# Mutating a minibinder against an archaeal RNA 2',3'-cyclic phosphodiesterase

The starting design was a 64-residue helical minibinder, modelled against an archaeal RNA 2',3'-cyclic phosphodiesterase. All structures and binding outcomes here were predicted by computer, and none was measured.

Target sequence: MRTFISIDLPKEIKDYLYEIQNKLKSLPAKIKWTSKKTLHLCLFFIGEINENKLQQIKEKLNNIKFKKFEAYLDKIGFFPDENYIRIIWVGLNPKNKIIELQQKIDSELLDLIKRDKEFKVHITLGRVKFIKNKQEFKEKAKINIEKKSFQINEFKLIQSVLTKDGPQYKDLEVYKLK

Starting binder sequence: DEAVEELLDELFADPIFMSYVPAEELVAKFRRRGLSREQMAVVLYVAGYDIREFLARYWDEIQR

A model of the two together, with the target as the first chain:
Amino acid sequence: MRTFISIDLPKEIKDYLYEIQNKLKSLPAKIKWTSKKTLHLCLFFIGEINENKLQQIKEKLNNIKFKKFEAYLDKIGFFPDENYIRIIWVGLNPKNKIIELQQKIDSELLDLIKRDKEFKVHITLGRVKFIKNKQEFKEKAKINIEKKSFQINEFKLIQSVLTKDGPQYKDLEVYKLK
Amino acid sequence: DEAVEELLDELFADPIFMSYVPAEELVAKFRRRGLSREQMAVVLYVAGYDIREFLARYWDEIQR
């Protein structure tokens, strides 16, 4: 089963991000937008695992103790960089608290799952297929993101099932912060 | 580049891969498609990998 660890976004945050996606539809580019229901903050991608490895991961994740905290949306960003835009995302702060939580997860799973690249705090809004006008894109992409805040009270172990109608995300386990 | 765009379309069919593409997925795709080093470099850059480090680590596995 394909699995990952994430923080759920509250409805009002998803509604706002969807509103931002709608504003960005005026960009002179062909973009495939993330569906509202699959908007997420991924902390750790696990990949394809069997039931035995799933149980080992659940046991490891139970060891994590972390204080709940408030996070807020930050600015629009791009991957891989501002001169070659293929992914549009929204950032989150405080980055240090989110990174600290991710590092505890990474440390607990070190012997079970190998990470191949650096963790970056982001919520993907869409994939850019091509840009029709780079100057206009840069001007229109300069939108302000309201600092909408929410509590991070838990993280979840999620199963991803790709269907013909898109991915379906199912909760496998919930881990409460204190 | 049409070959690069086709691979990116395939990879990003699941939006979780826009957050993280696992190295084994890329290795499998590269092996199957016979991309040039330059084409692989573009895909790796988009996926957020260090191109030189990735190719040094996985080159033999990508090449049969």

Helix 1 of the binder set Glu5, Asp9 and Phe12 against a basic patch formed by the target's Arg86, Arg127 and Lys129. The following loop lay across target strands bearing Phe4, Phe45 and Thr124. Helices 2 to 4 reached the target's loops around Tyr84 and Asp116.

Each mutant was built on the working design, the best so far, and compared with it. Residues below belong to the binder unless assigned to the target.

## Helix 1 and helices 3 and 4

In the mutant combining Glu5 to Ile with Ala13 to Gly, predicted recognition of the target was far poorer than in the starting design. No reliable pose emerged. Isoleucine could not replace the salt bridges from Glu5 to target Arg86 and Arg127. Ala13 had no stable contact, but glycine tends to loosen a helix, so either mutation could have contributed.

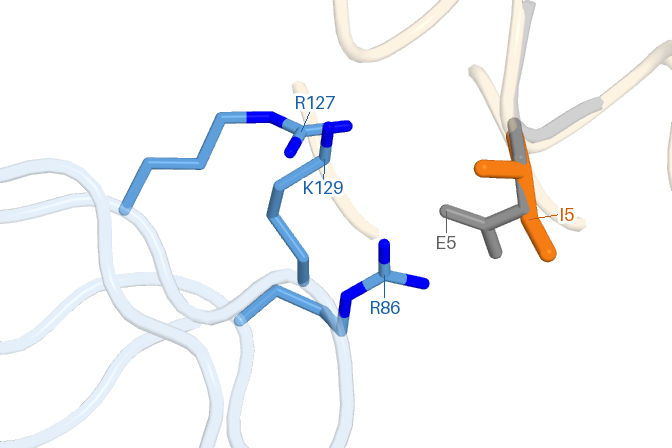
Glu5 to Ile, overlaid on the earlier pose near target Arg86, Arg127 and Lys129, with the old side chain gray, the new one orange and target residues blue. In every panel, a dashed line is a polar contact in that particular model; the text goes by what most predictions agree on, which may be fewer bonds.

Leu8 to Ala with Arg57 to Asp was a large loss for predicted binding. The model could not place this mutant with confidence. Leu8 had only grazed target Arg86 and Arg127. Arg57, on helix 4, had paired with target Asp116 while lying near target Lys114, and aspartate would have turned that pairing into repulsion.

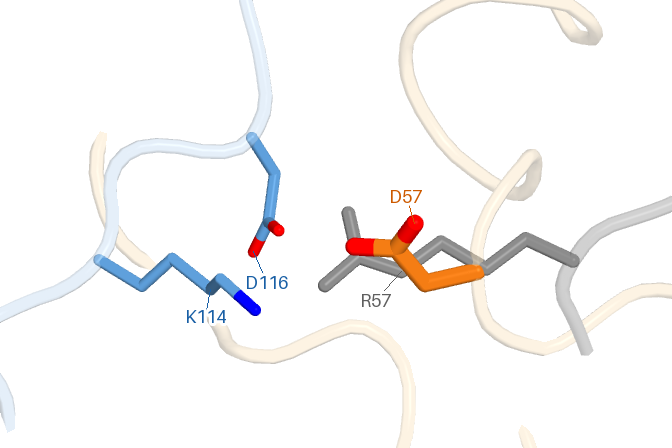
Arg57 to Asp, overlaid on the earlier pose beside target Lys114 and Asp116.

Applied to the working design, Phe12 to Asp disfavored modelled binding. The ring had rested on target Ile87 and Arg127. Aspartate formed salt bridges with target Arg127 and Lys129 but gave up the isoleucine contact, and Met18 left target Thr124. Even in this basic patch, complementary charge apparently did not repay the loss of a broad nonpolar surface.

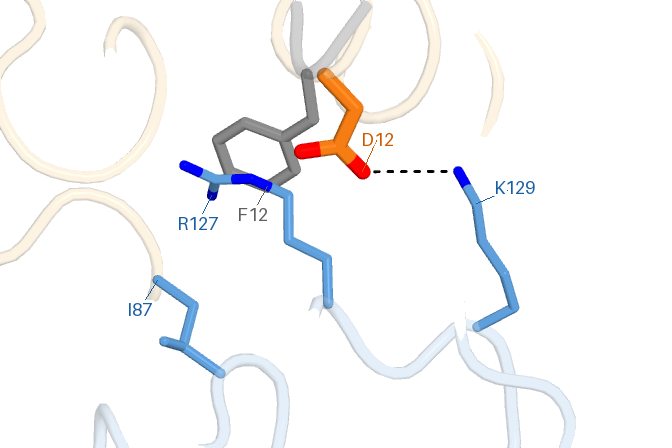
Phe12 to Asp, with target Ile87, Arg127 and Lys129.

Incorporating Phe12 to Arg and Val42 to Met was predicted to reduce affinity sharply. No dependable pose was found. Arginine would have brought positive charge to target Arg127, while methionine altered a helix 3 side chain that had leaned on target Tyr84. Their effects could not be separated.

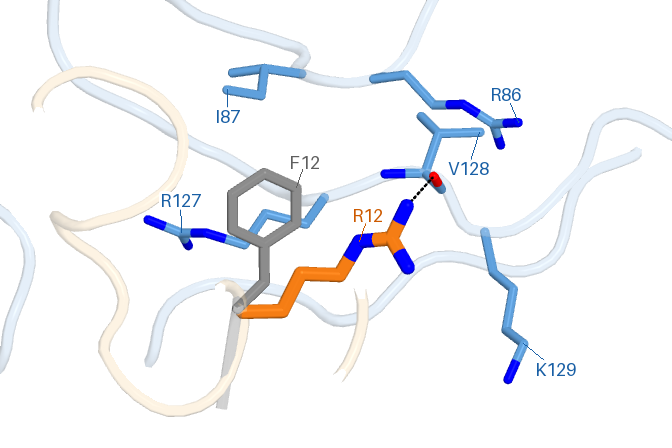
Phe12 to Arg, near target Arg86, Ile87, Arg127 and Lys129.

Ala47 to Met with Arg57 to His seemed to hurt computed binding. The pose was again uncertain. The backbone of Ala47 had hydrogen-bonded to target Lys117, an approach that a bulkier residue might crowd. Histidine, shorter and mostly neutral, was unlikely to preserve the salt bridge to target Asp116. The starting design remained the working design.

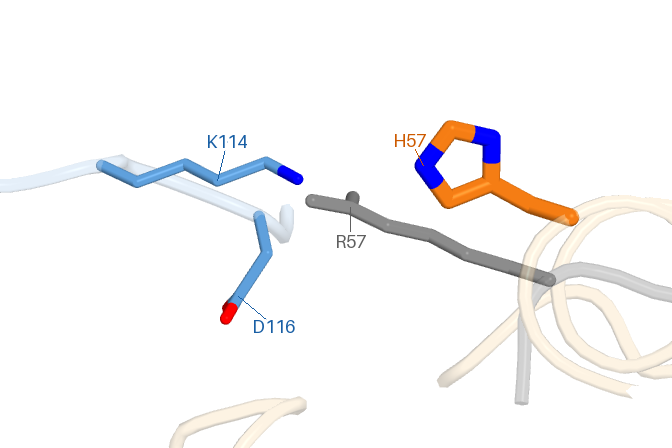
Arg57 to His, beside target Lys114 and Asp116.

## The central loop and its flanking helices

With Ala13 to Arg and Tyr20 to Asn, predicted recognition improved, and both mutations entered the working design. Arg13 reached target Leu162, which alanine had not steadily touched. Asn20 stayed against target Phe45 but gave up tyrosine's contact with target Lys117 and its hydrogen bond to the backbone of target Asp116. Meanwhile, Phe12 gained target Lys32, Thr124 and Gly126, although Pro15, Met18 and Val46 lost contacts. Better seating of helix 1 may explain the gain, but neither mutation was tested alone.

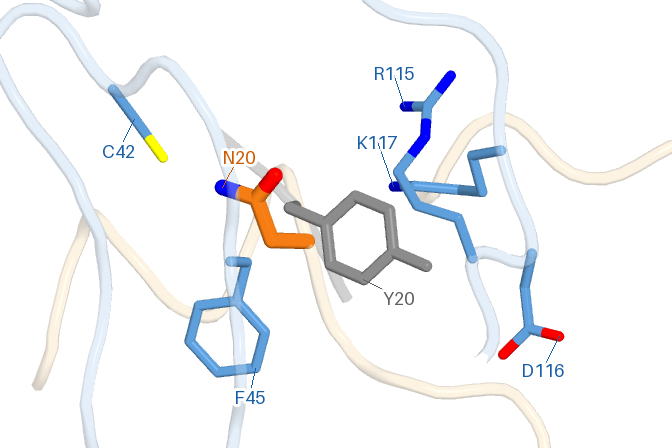
Tyr20 to Asn, with target Cys42, Phe45, Asp116 and Lys117.

Leu8 to Arg with Arg57 to Lys was a heavy loss for modelled binding. It left no trustworthy pose. In the new working design, Leu8 lay against target Arg127, so arginine would have put like charges together. Arg57 no longer held a stable contact, which made position 8 the likelier cause.

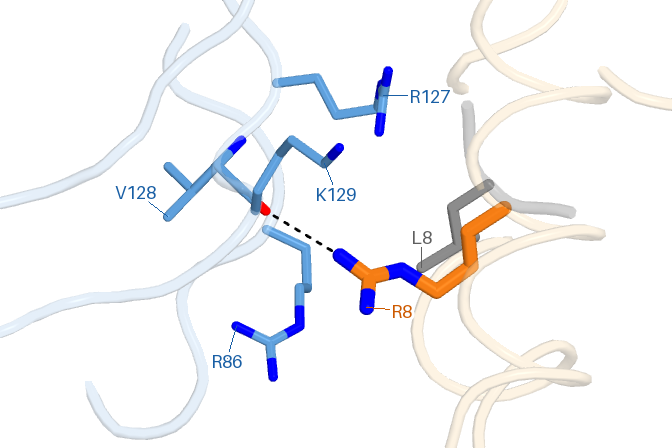
Leu8 to Arg, near target Arg86, Arg127 and Lys129.

On its own, Leu8 to Gln strongly disfavored predicted binding. The binder could not be confidently positioned even with a neutral replacement. Leucine probably mattered as a nonpolar partner for the hydrocarbon stem of target Arg127, and it may also have supported the binder's fold.

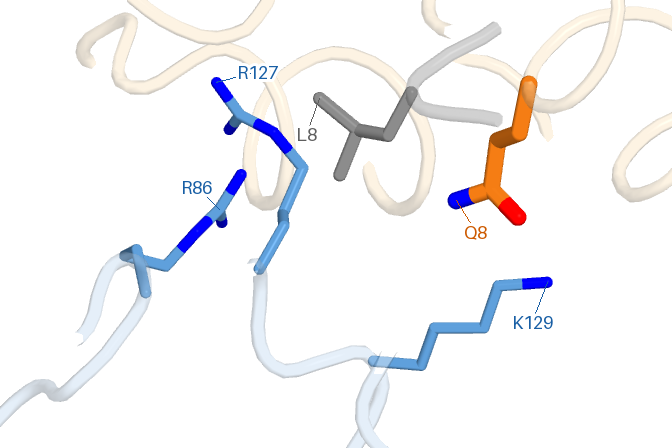
Leu8 to Gln, near target Arg86, Arg127 and Lys129.

Introducing Ile16 to His and Ala23 to His was expected to lower affinity greatly. Ile16 had nestled among target Phe4, His40, Cys42, Phe45 and Tyr169, and the flatter, more polar histidine lost target His40 and Cys42. His23, on helix 2, only brushed target Lys114 and Asp116, without alanine's backbone hydrogen bond to the latter. The binder shifted, and Glu5 and Asp9 parted from target Arg127.

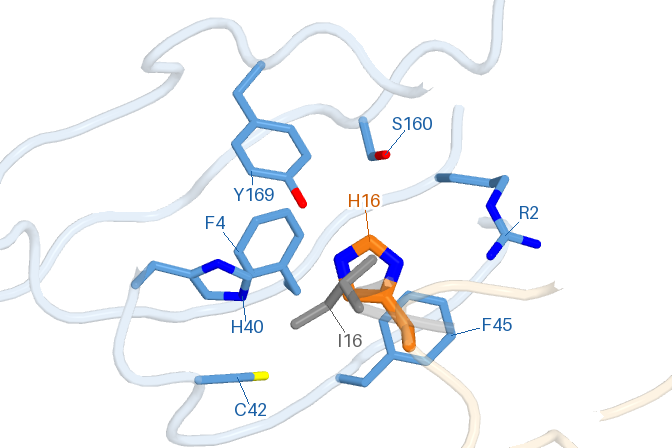
Ile16 to His, among target Phe4, His40, Cys42, Phe45 and Tyr169.

Ala23 to Ser appeared to hurt predicted binding. Serine still hydrogen-bonded to target Asp116, and some contacts appeared elsewhere, but Phe12 lost target Lys32, Thr124 and Gly126. A locally reasonable mutation may thus have unsettled a distant anchor.

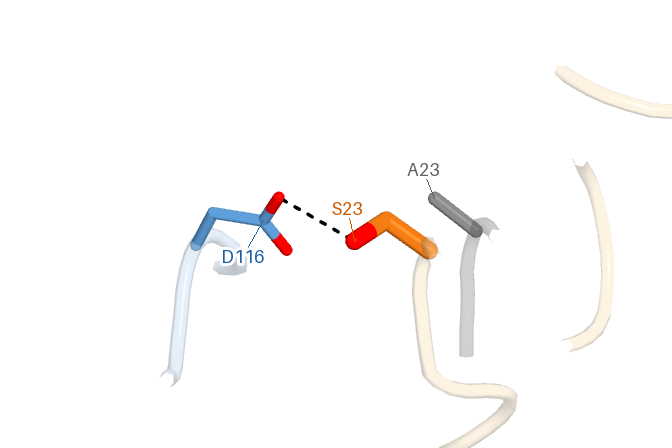
Ala23 to Ser, beside target Asp116.

In the mutant carrying Leu8 to Glu and Pro15 to Ser, computed recognition was far poorer. Glu8 formed a salt bridge with target Arg86 in place of leucine's contact with target Arg127. Ser15 only skimmed target Thr34, where proline had rested. The binder moved, Glu5 lost its salt bridges, and Arg13 came close to the like-charged target Arg2. Removing proline's rigidity may have contributed to the shift.

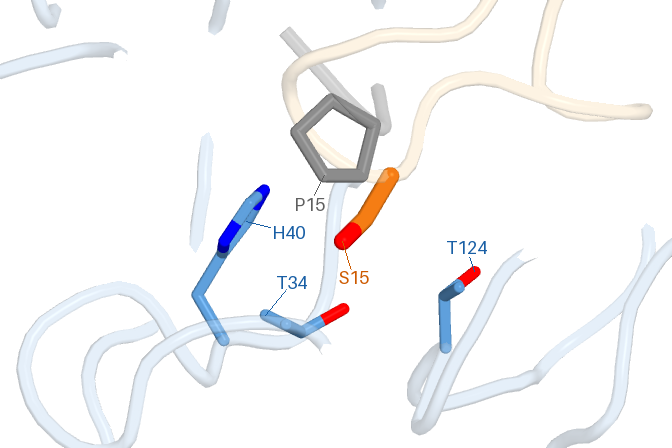
Pro15 to Ser, with the old binder overlaid on the new pose near target Thr34, His40 and Thr124.

Asp9 to Glu was a loss for predicted binding. The longer acid kept the salt bridges to target Arg127 and Lys129, but Glu5 lost target Arg127, and Phe12 lost target Lys32 and Thr124. Side-chain length evidently mattered as well as charge, perhaps by setting the position of helix 1.

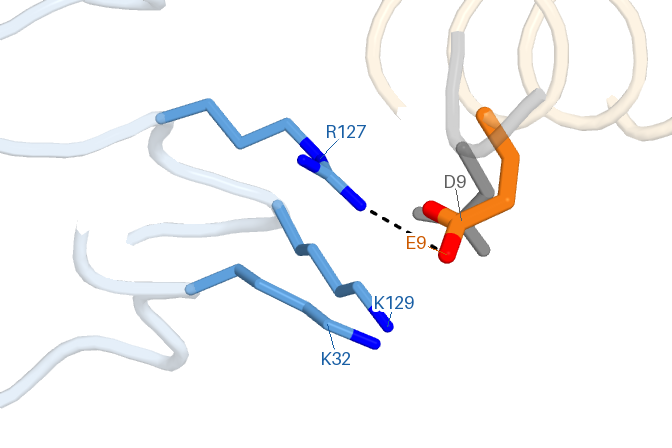
Asp9 to Glu, with target Lys32, Arg127 and Lys129.

## Loop side chains and the basic patch

Applied together, Phe17 to Tyr and Met18 to Leu favored modelled binding, and both were carried forward. Tyr17 kept the ring contacts with target Arg2 and Phe45. Leu18 settled onto target Ile87 and Arg127, which methionine had only grazed, and Pro15 touched target Pro167 again. The less flexible leucine offered a plausible explanation, though tyrosine's share was unknown.

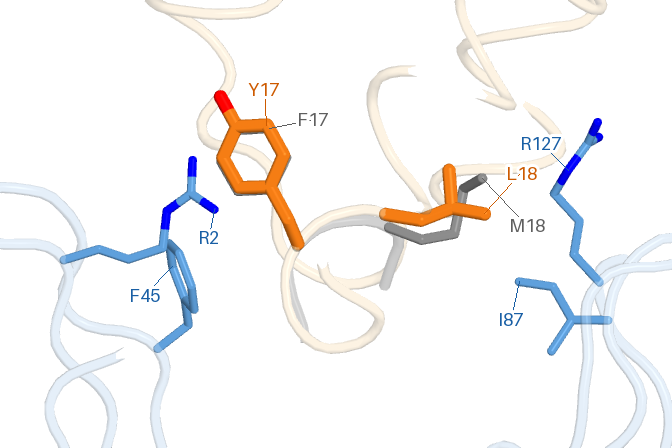
Phe17 to Tyr and Met18 to Leu, with target Arg2, Phe45, Ile87 and Arg127.

Incorporating Ser19 to Leu was predicted to boost affinity, and this mutant became the working design. Leucine retained the backbone hydrogen bond to target Lys117 and added packing against target Phe79, Ile87 and His122, while Leu18 let go of target Ile87. It appeared to fill a largely nonpolar hollow that serine had left vacant.

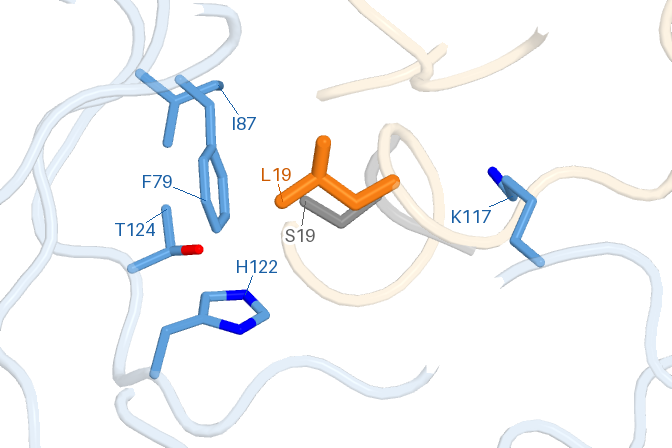
Ser19 to Leu, among target Phe79, Ile87, Lys117 and His122.

Glu5 to Arg with Tyr49 to Leu seemed to hurt predicted binding severely. No convincing pose was obtained. The charge reversal would have confronted target Arg86 and Arg127 with another cation, while leucine removed a ring that had lain against target Asp116 and Lys117.

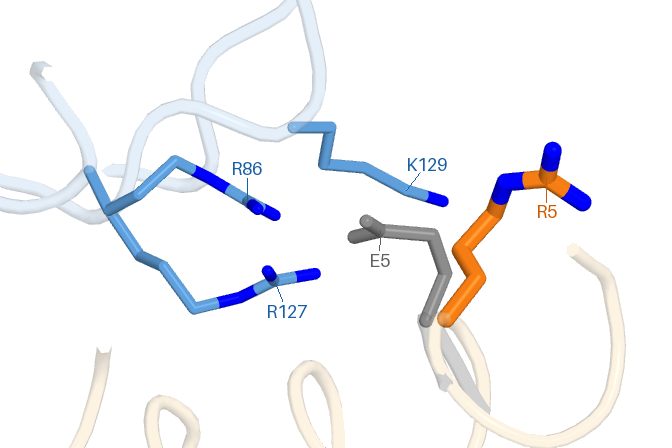
Glu5 to Arg, overlaid on the earlier pose near target Arg86, Arg127 and Lys129.

In the mutant pairing Leu8 to Gln with Val21 to Leu, modelled recognition was much poorer. Its placement was unreliable. Val21 had made only glancing contact with target Lys117. Since Gln8 alone had already caused a large predicted loss, little could be learned about position 21.

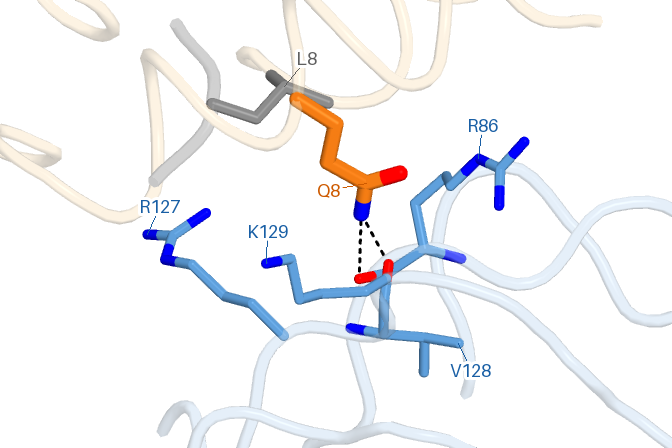
Leu8 to Gln, beside target Arg86, Arg127 and Lys129.

Asn20 to Leu was a large loss for computed binding. Leucine kept target Phe45 and added target Cys42, yet Leu8 lost target Arg127, Phe12 lost target Lys32, and Asp14 lost its salt bridge to target Arg2. The local contacts did not explain this. Asparagine may have supported a loop shape that the larger, nonpolar tyrosine and leucine did not.

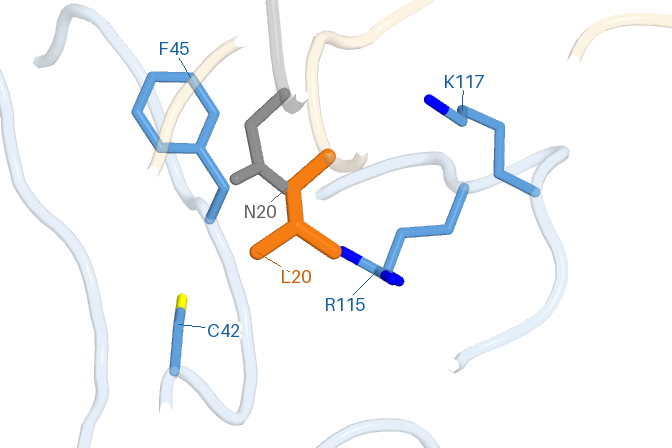
Asn20 to Leu, with target Cys42, Phe45 and Lys117.

Pro15 to Gln with Val21 to Met strongly disfavored predicted binding. Gln15 touched target Thr34 and Pro167 and hydrogen-bonded to target Ser35 and Thr38, while Met21, like valine, hardly engaged the target. However, Ile16 lost its packing and backbone hydrogen bond with target Tyr169, and Tyr17 left target Arg2. The new hydrogen bonds may have come at the cost of the loop's fit.

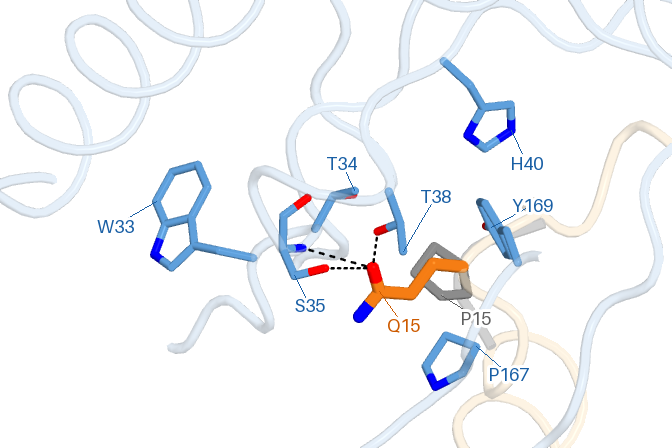
Pro15 to Gln, near target Thr34, Ser35, Thr38 and Tyr169.

## The interface as a whole

The best design carried Ala13 to Arg, Phe17 to Tyr, Met18 to Leu, Ser19 to Leu and Tyr20 to Asn. Its interface was modelled with confidence, and it was predicted to bind far better than the starting design.

Final binder sequence: DEAVEELLDELFRDPIYLLNVPAEELVAKFRRRGLSREQMAVVLYVAGYDIREFLARYWDEIQR

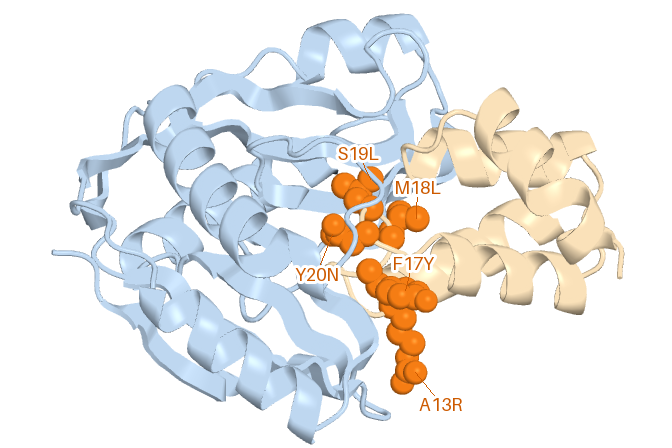
The final complex, with the target pale blue, the binder pale orange and the side chains that differ from the start as orange spheres.

Against the target's basic patch, the predictions favored acids at positions 5 and 9, with aspartate preferred at 9, alongside nonpolar Leu8 and aromatic Phe12. In the loop, they favored leucine at 19 for the hollow by target Phe79, Ile87 and His122, and asparagine over leucine at 20. Alanine was preferred to serine at 23.

Support for Glu5, Pro15 and Ile16, and for the new Arg13, Tyr17 and Leu18, came only from paired mutations. Asp14, Tyr45 and the acid-facing Glu24 were never varied, so their value remained untested.

The predictions argued against polar replacements at 8 and 12 and, less directly, against positive charge facing target Arg127 or a loss of proline at 15. Above all, they disfavored new local contacts that came with a displaced Phe12 or a loosened central loop.